Biochemist: What surface does this nanobody cover on the DUF4333 domain-containing protein from Hoyosella?

Structural biologist: A largely hydrophobic patch where a helix and the loop after it meet several strands, with charged side chains alongside. The complexes are models, so every binding outcome is a prediction rather than a measurement.

Biochemist: Here is the target: MRREITTGAVLAAGALLVAGCSSSVSTSDLEAEISAGIEEQTGEAPASLECPDSLDAEVGATVSCTFVDSLDTEYRVEARAAEVDGNDVDFEWEVAEIVTYGAADLELDLSRITGFDATEVSCESELQNTADASVRCVVSPDDDEEFAAVATVEADGEVYWSLDDDE

And the starting nanobody, numbered sequentially rather than by an antibody scheme: QVQLVESGGGLVQAGGSLRLSCAASGFTSDINAMAWYRQAPGKEREWVAAIYEVFGSTRYADSVKGRFTISRDNAKNTVYLQMNSLKPEDTAVYYCNVTLYLRLGGSEDYWGQGTQVTVSA

Predicted complex (target, then binder):
Amino acid sequence: MRREITTGAVLAAGALLVAGCSSSVSTSDLEAEISAGIEEQTGEAPASLECPDSLDAEVGATVSCTFVDSLDTEYRVEARAAEVDGNDVDFEWEVAEIVTYGAADLELDLSRITGFDATEVSCESELQNTADASVRCVVSPDDDEEFAAVATVEADGEVYWSLDDDE
Amino acid sequence: QVQLVESGGGLVQAGGSLRLSCAASGFTSDINAMAWYRQAPGKEREWVAAIYEVFGSTRYADSVKGRFTISRDNAKNTVYLQMNSLKPEDTAVYYCNVTLYLRLGGSEDYWGQGTQVTVSA
């Protein structure tokens, strides 16, 4: 029986570990626990699993990881701190749908944050919300001026803008 | 503790001028946009003008273009609204707004308490 990772939530509560001053669950602990959970439920360990950051030891904190199966298909995995008890963090994780932000949607949002018309903004491609993904966009108010912005997927799985001032 | 302190409102005759100020303090991250909104009695709050940190771009509602000028002193985290050629229909409570854009499609907005502008005929 083949388990459907993209349609079924893989609900496993990993119990664990906050080391030292107890500020977070390390990336290695997250990767190990989630990989073990995926193997248990699907019968096959991930070809890779990368978490871009640790999971803060605060109830409700999240981190978005990317796992690749043996068929080279990418999946997003969301981890959430469900309970924090002293040095112990219980986190839950589930496989989530990859979200694609079209270039037009990115351009509209960049227009919102810069005040320029969306017709003066151009993004190079769409962006999938996988770990460390990014796309470069430009703001071109006229033919002689161009300013750069980069949309980047951060550790929480959300997309953030980084804006350059090219003068 | 985030604070927005507005000043400069008052009573003025039609055709006159006022300059509003809003000083922002207590913010731990860079302010992305500062704006003025206004609300006349019995009406919805409406946007008036905005100035953006990136590129220094400014935007204005059609009803105030050419009469109002928004500006910002980044060293003081203060936004100004210079209002010229005031009309009775500009009478409203004017609110300062600060926006922090944290993520795609998301934002945190902070509002001042408002300053009254009254334009008599």

The first trial takes the binder's Leu102 to Val, in CDR3. What happens?

Structural biologist: Predicted affinity is about the same. Either side chain only grazes the target's Tyr160, so shortening it probably sacrifices little. The starting sequence remains the working design.

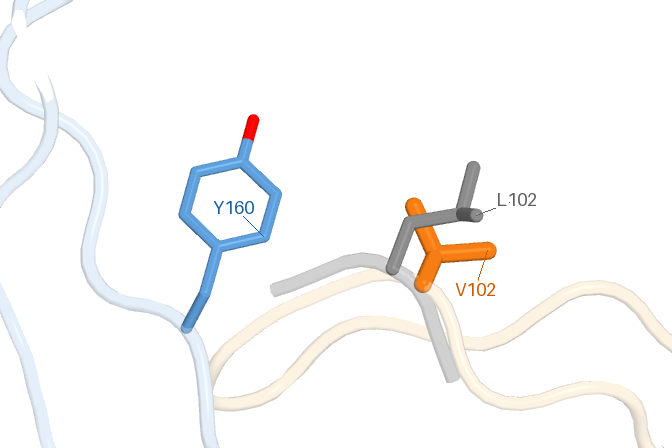
Leu102 to Val near the target's Tyr160, with the old side chain gray, the new one orange and target residues blue. The close-ups each come from a single predicted structure, whose polar contacts are dashed; the discussion ignores those that don't recur across predictions.

Biochemist: And its CDR3 neighbor, Tyr101 to Asn?

Structural biologist: Predicted affinity holds steady, and the edit is not kept. Tyrosine rests against the target's Ile113, whereas asparagine just brushes Tyr160. The binder's Leu102 takes up contact with Ile113, which may compensate.

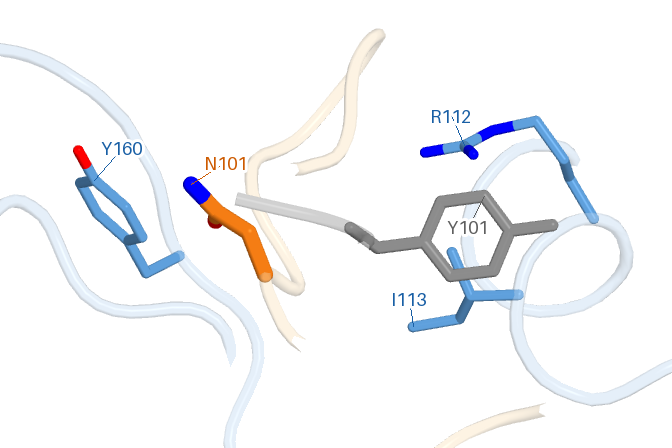
Tyr101 to Asn, with the target's Arg112, Ile113 and Tyr160.

Biochemist: What about Ser57 to Asn, in CDR2?

Structural biologist: Predicted affinity increases, so Asn57 enters the working design. Serine hardly reaches the target's Phe116, while asparagine hydrogen-bonds to the backbone of Thr114 at the helix end. Its longer polar side chain plausibly bridges a gap, though the binder also shifts position.

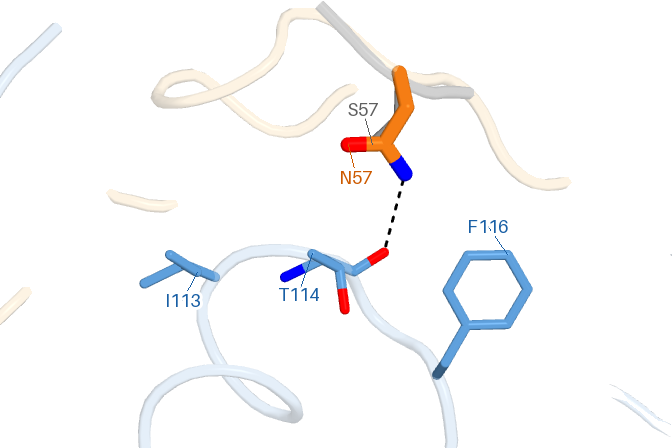
Ser57 to Asn near the target's Ile113, Thr114 and Phe116, with the old binder laid onto the new pose.

Biochemist: Back in CDR3, Ser107 to Ile?

Structural biologist: Predicted affinity decreases, and serine stays. It only skims the target's Arg112, whereas isoleucine packs against that residue in a shifted pose. A hydrocarbon side chain offers the charge no partner, which may be why closer contact doesn't help.

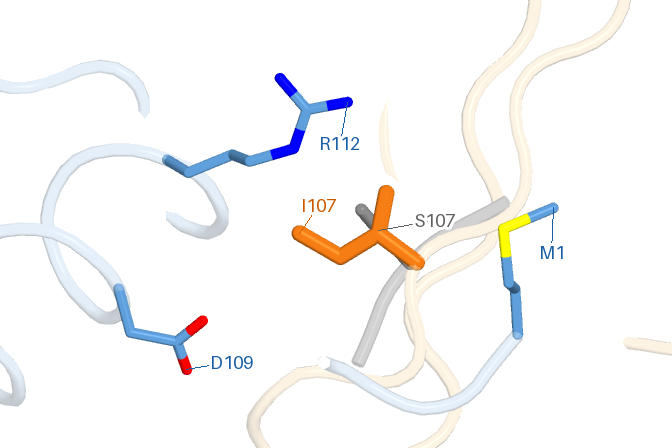
Ser107 to Ile near the target's Met1, Asp109 and Arg112, with the old binder laid onto the new pose.

Biochemist: How does the binder's Tyr101 to Asp fare?

Structural biologist: There is no real change in predicted affinity, so tyrosine remains. In the working design it now hydrogen-bonds to the target's Asp109 and Arg112 and lies against both and Ile113. Aspartate gives up nearly all of that. But the pose moves, and the binder's Asn32, Leu102 and Arg103 form hydrogen bonds to the target's Ile113, Trp161 and Arg112, respectively, perhaps offsetting the loss.

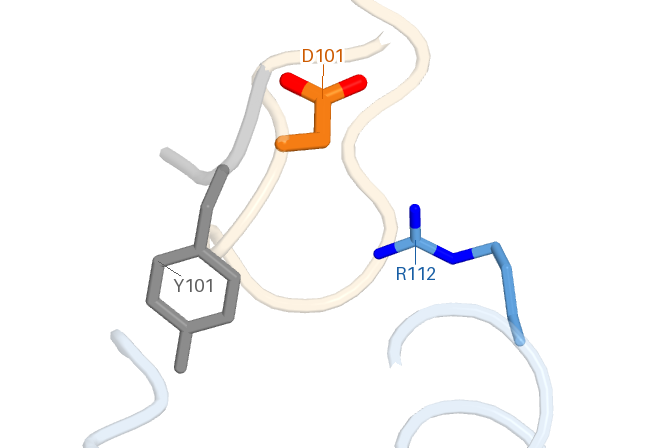
Tyr101 to Asp beside the target's Arg112, with the old binder laid onto the new pose.

Biochemist: And Asp30 to Glu, in CDR1?

Structural biologist: Predicted affinity stays level, and the edit is dropped. Neither acid makes lasting contact with the target. The binder's Asn32 gains packing against the target's Ile113, to no evident benefit.

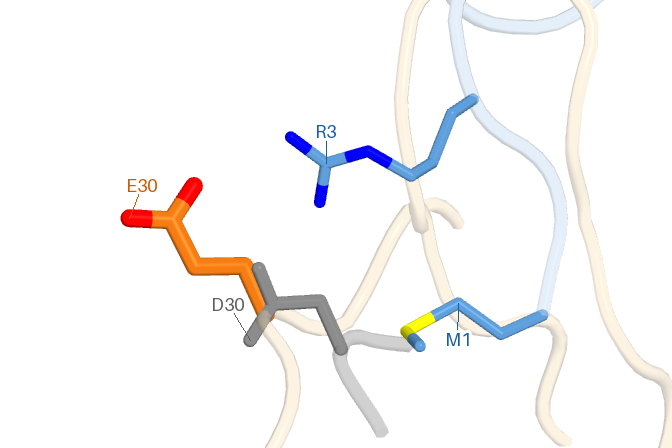
Asp30 to Glu, with the target's Met1 and Arg3.

Biochemist: What comes of Asn57 to Val, in CDR2?

Structural biologist: A decrease in predicted affinity, with no reliable placement of the binder. Valine's side chain cannot make asparagine's hydrogen bond to the target's Thr114 backbone, which supports the idea that this bond matters. Asn57 stays.

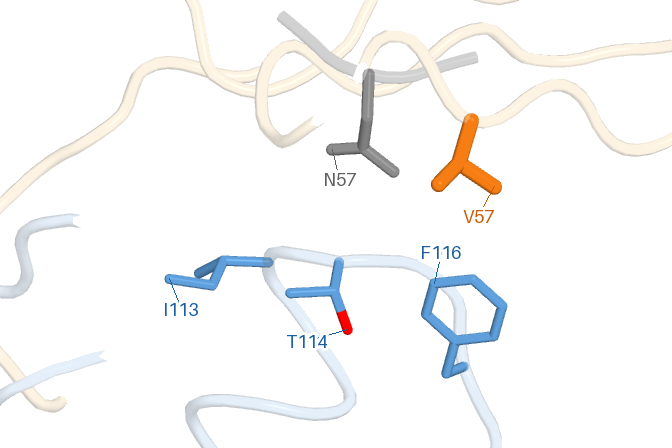
Asn57 to Val, with the target's Ile113, Thr114 and Phe116.

Biochemist: Now two CDR3 edits together: Arg103 to Gly and Ser107 to Asp.

Structural biologist: Predicted affinity increases, and both join the working design. Arg103 has no stable contact, and its glycine replacement lightly touches the target's Arg112. Asp107 packs against Arg112 and forms a salt bridge, where serine only grazes it. Adding a negative charge and removing a positive one should both suit that arginine, but their contributions can't be separated.

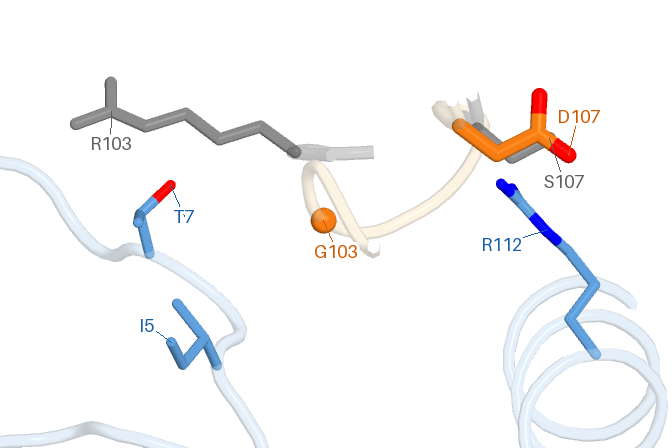
Arg103 to Gly and Ser107 to Asp, with the target's Ile5, Thr7 and Arg112.

Biochemist: What about Tyr52 to His, in CDR2, with Asp107 to Ala?

Structural biologist: Predicted affinity decreases sharply, and neither edit is kept. Tyr52 lies across the target's Ile113, Thr114 and Gly115. Histidine is smaller and more polar, and alanine cannot form the salt bridge to Arg112. The model no longer settles on a pose, and either edit could be responsible.

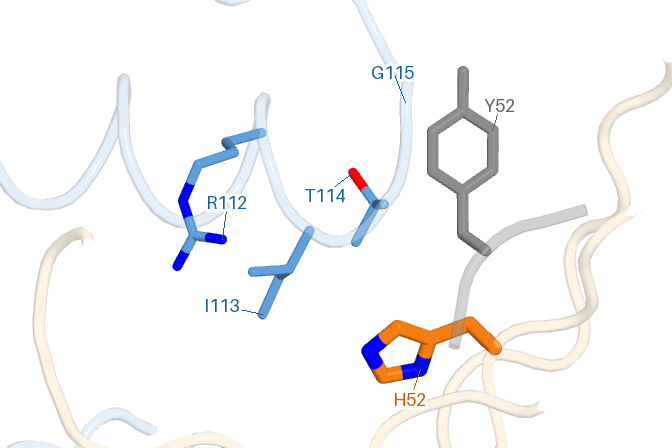
Tyr52 to His, with the target's Arg112, Ile113, Thr114 and Gly115.

Biochemist: Next is Gly105 to Gln, in CDR3.

Structural biologist: Predicted affinity is essentially unchanged, so glycine stays. It brushes the target's Arg112, while glutamine finds no consistent partner. The Asp107 salt bridge disappears, but the binder's Ile31, Val54 and Tyr101 pick up contacts with the target's Arg3, possibly an even trade.

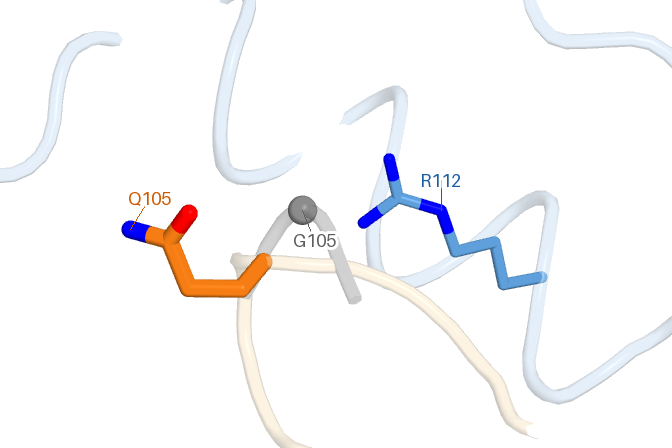
Gly105 to Gln beside the target's Arg112.

Biochemist: And Arg59 to Leu, in CDR2?

Structural biologist: That decreases predicted affinity, so arginine is retained. It hydrogen-bonds to the backbone of the target's Gly115 and leans on Phe116. Leucine merely packs against Gly115, suggesting that this loop is better met by a long hydrogen-bond donor.

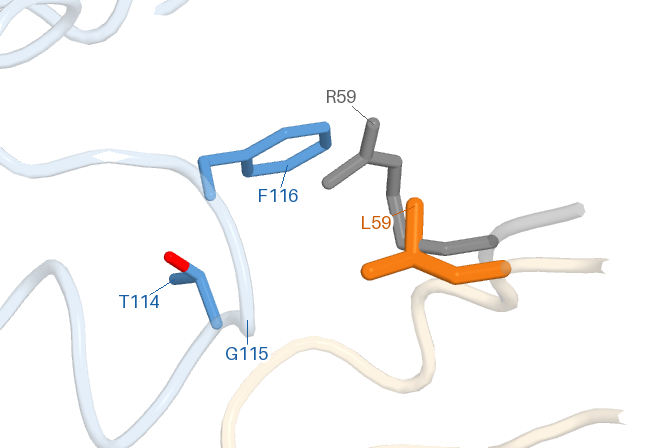
Arg59 to Leu, with the target's Thr114, Gly115 and Phe116.

Biochemist: Suppose it is Arg59 to Phe, along with Ile31 to Val in CDR1?

Structural biologist: Predicted affinity decreases, and both are discarded. Neither residue at 31 keeps contact with the target. Phe59 covers the target's Gly115 and Phe116 but lacks the hydrogen bond, as leucine does. That is a likely cause, although the second edit and a shifted pose, with contacts gained and lost elsewhere, cloud the picture.

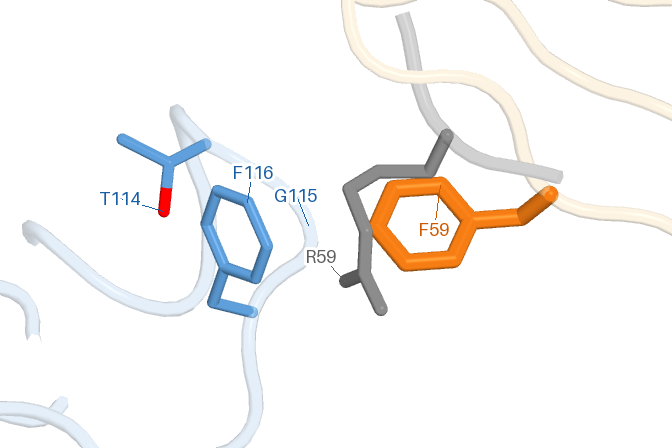
Arg59 to Phe, with the target's Thr114, Gly115 and Phe116.

Biochemist: What does Val54 to Leu do in CDR2?

Structural biologist: It increases predicted affinity, and Leu54 goes into the working design. Valine contacts the target's Ile113, whereas leucine reaches Thr114 and the strand residues Trp161, Ser162 and Leu163. As the pose adjusts, the binder's Phe55 trades the target's Trp161 and Ser162 for Val139 and Ala148. The longer side chain seems to fill the space between helix and strands better.

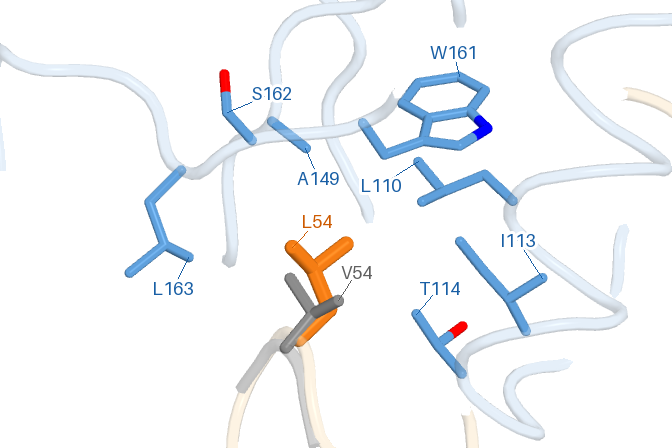
Val54 to Leu among the target's Ile113, Thr114, Trp161, Ser162 and Leu163, with the old binder laid onto the new pose.

Biochemist: Still in CDR2, Tyr52 to Ser with Phe55 to Leu?

Structural biologist: Predicted affinity decreases steeply, the binder's placement becomes uncertain, and both edits are dropped. Besides Tyr52, this removes the ring that nestles among the target's Thr114, Phe116, Val139, Phe147, Ala148, Ala149 and Leu163. Smaller side chains presumably cover less of this surface, but the loss can't be assigned to either alone.

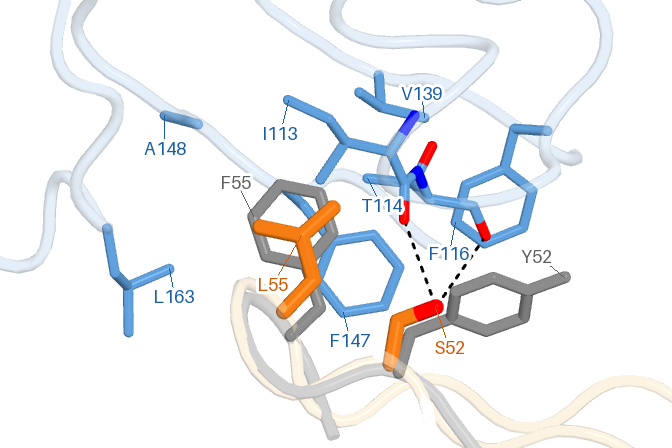
Tyr52 to Ser and Phe55 to Leu, with target residues including Ile113, Phe116, Val139, Phe147 and Leu163.

Biochemist: And Tyr52 to Thr by itself?

Structural biologist: The decrease in predicted affinity is large, and no dependable pose emerges. Here the tyrosine's contribution is isolated: its broad ring spans the target's Ile113 through Gly115, probably more than threonine can cover. Tyr52 stays.

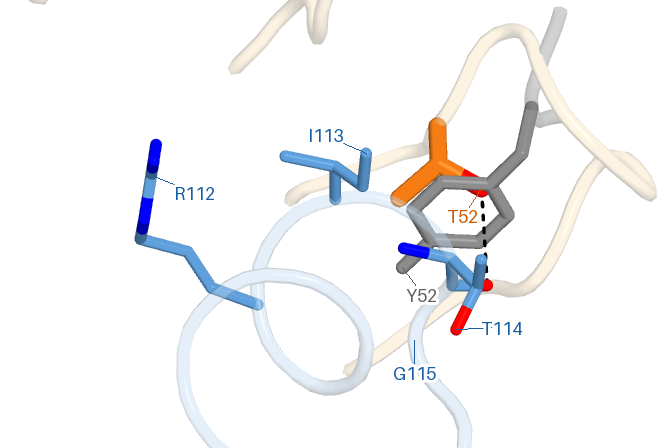
Tyr52 to Thr, with the target's Arg112, Ile113, Thr114 and Gly115.

Biochemist: How about Tyr52 to Val, paired with Gly105 to Ile in CDR3?

Structural biologist: Predicted affinity decreases, so neither is adopted. Of tyrosine's target contacts, valine keeps only Thr114. Ile105 packs against the target's Ile5, but glycine's backbone hydrogen bond to Asp109 is gone, as is the one from the binder's Gly106 to Arg112. Lost coverage at 52 fits the earlier trials, though both edits may contribute.

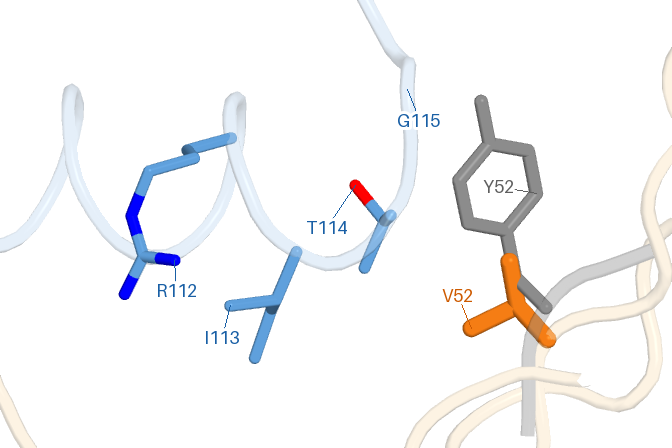
Tyr52 to Val, with the target's Arg112, Ile113, Thr114 and Gly115.

Biochemist: And Gly106 to Ser, in CDR3?

Structural biologist: Predicted affinity barely moves, and glycine remains. Its backbone hydrogen bond to the target's Arg112 gives way to a glancing contact. The contacts don't explain why that costs so little.

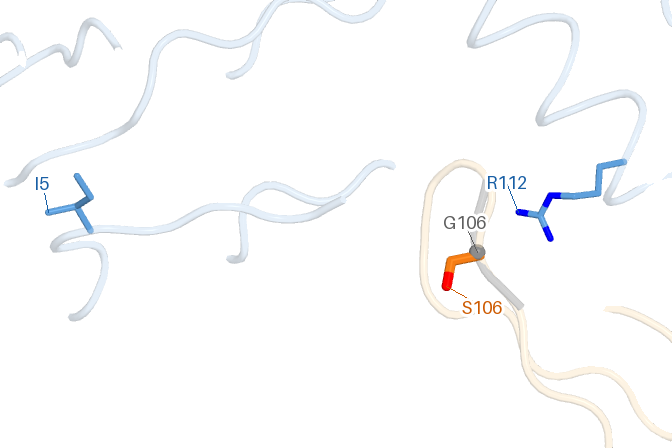
Gly106 to Ser, with the target's Ile5 and Arg112.

Biochemist: Which design comes out best overall?

Structural biologist: The one carrying Val54 to Leu, Ser57 to Asn, Arg103 to Gly and Ser107 to Asp. Its predicted affinity is far above the starting design's, and its interface is modeled with confidence.

Its sequence is: QVQLVESGGGLVQAGGSLRLSCAASGFTSDINAMAWYRQAPGKEREWVAAIYELFGNTRYADSVKGRFTISRDNAKNTVYLQMNSLKPEDTAVYYCNVTLYLGLGGDEDYWGQGTQVTVSA

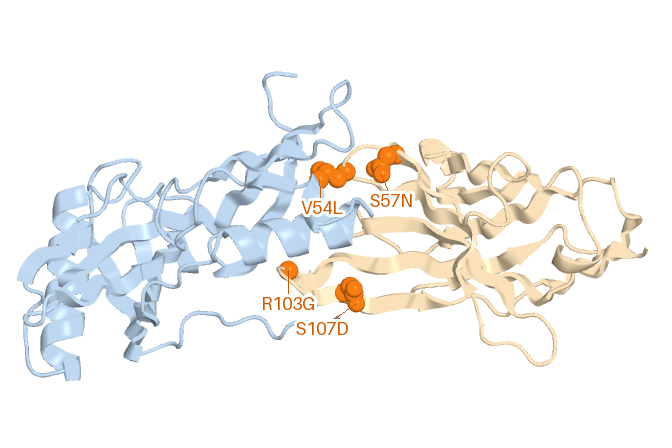
The final complex, with the target pale blue, the binder pale orange and side chains that differ from the start as orange spheres.

Biochemist: So what does this target want from a binder?

Structural biologist: The predictions favor an interface carried by CDR2: tyrosine at 52 across the helix end, leucine at 54 reaching the strands, and hydrogen-bond donors, Asn57 and Arg59, facing the target's backbone at Thr114 and Gly115. The binder's Phe55 fills the hydrophobic patch, though it is never edited alone.

In CDR3, they favor Gly103 together with Asp107 facing the target's Arg112, even if the salt bridge can be traded for other contacts. Positions 30, 101, 102, 105 and 106 tolerate the single edits tried, without predicted gain. They argue against shrinking Tyr52, or putting hydrophobic side chains at 57, 59 or 107, where the target offers polar partners.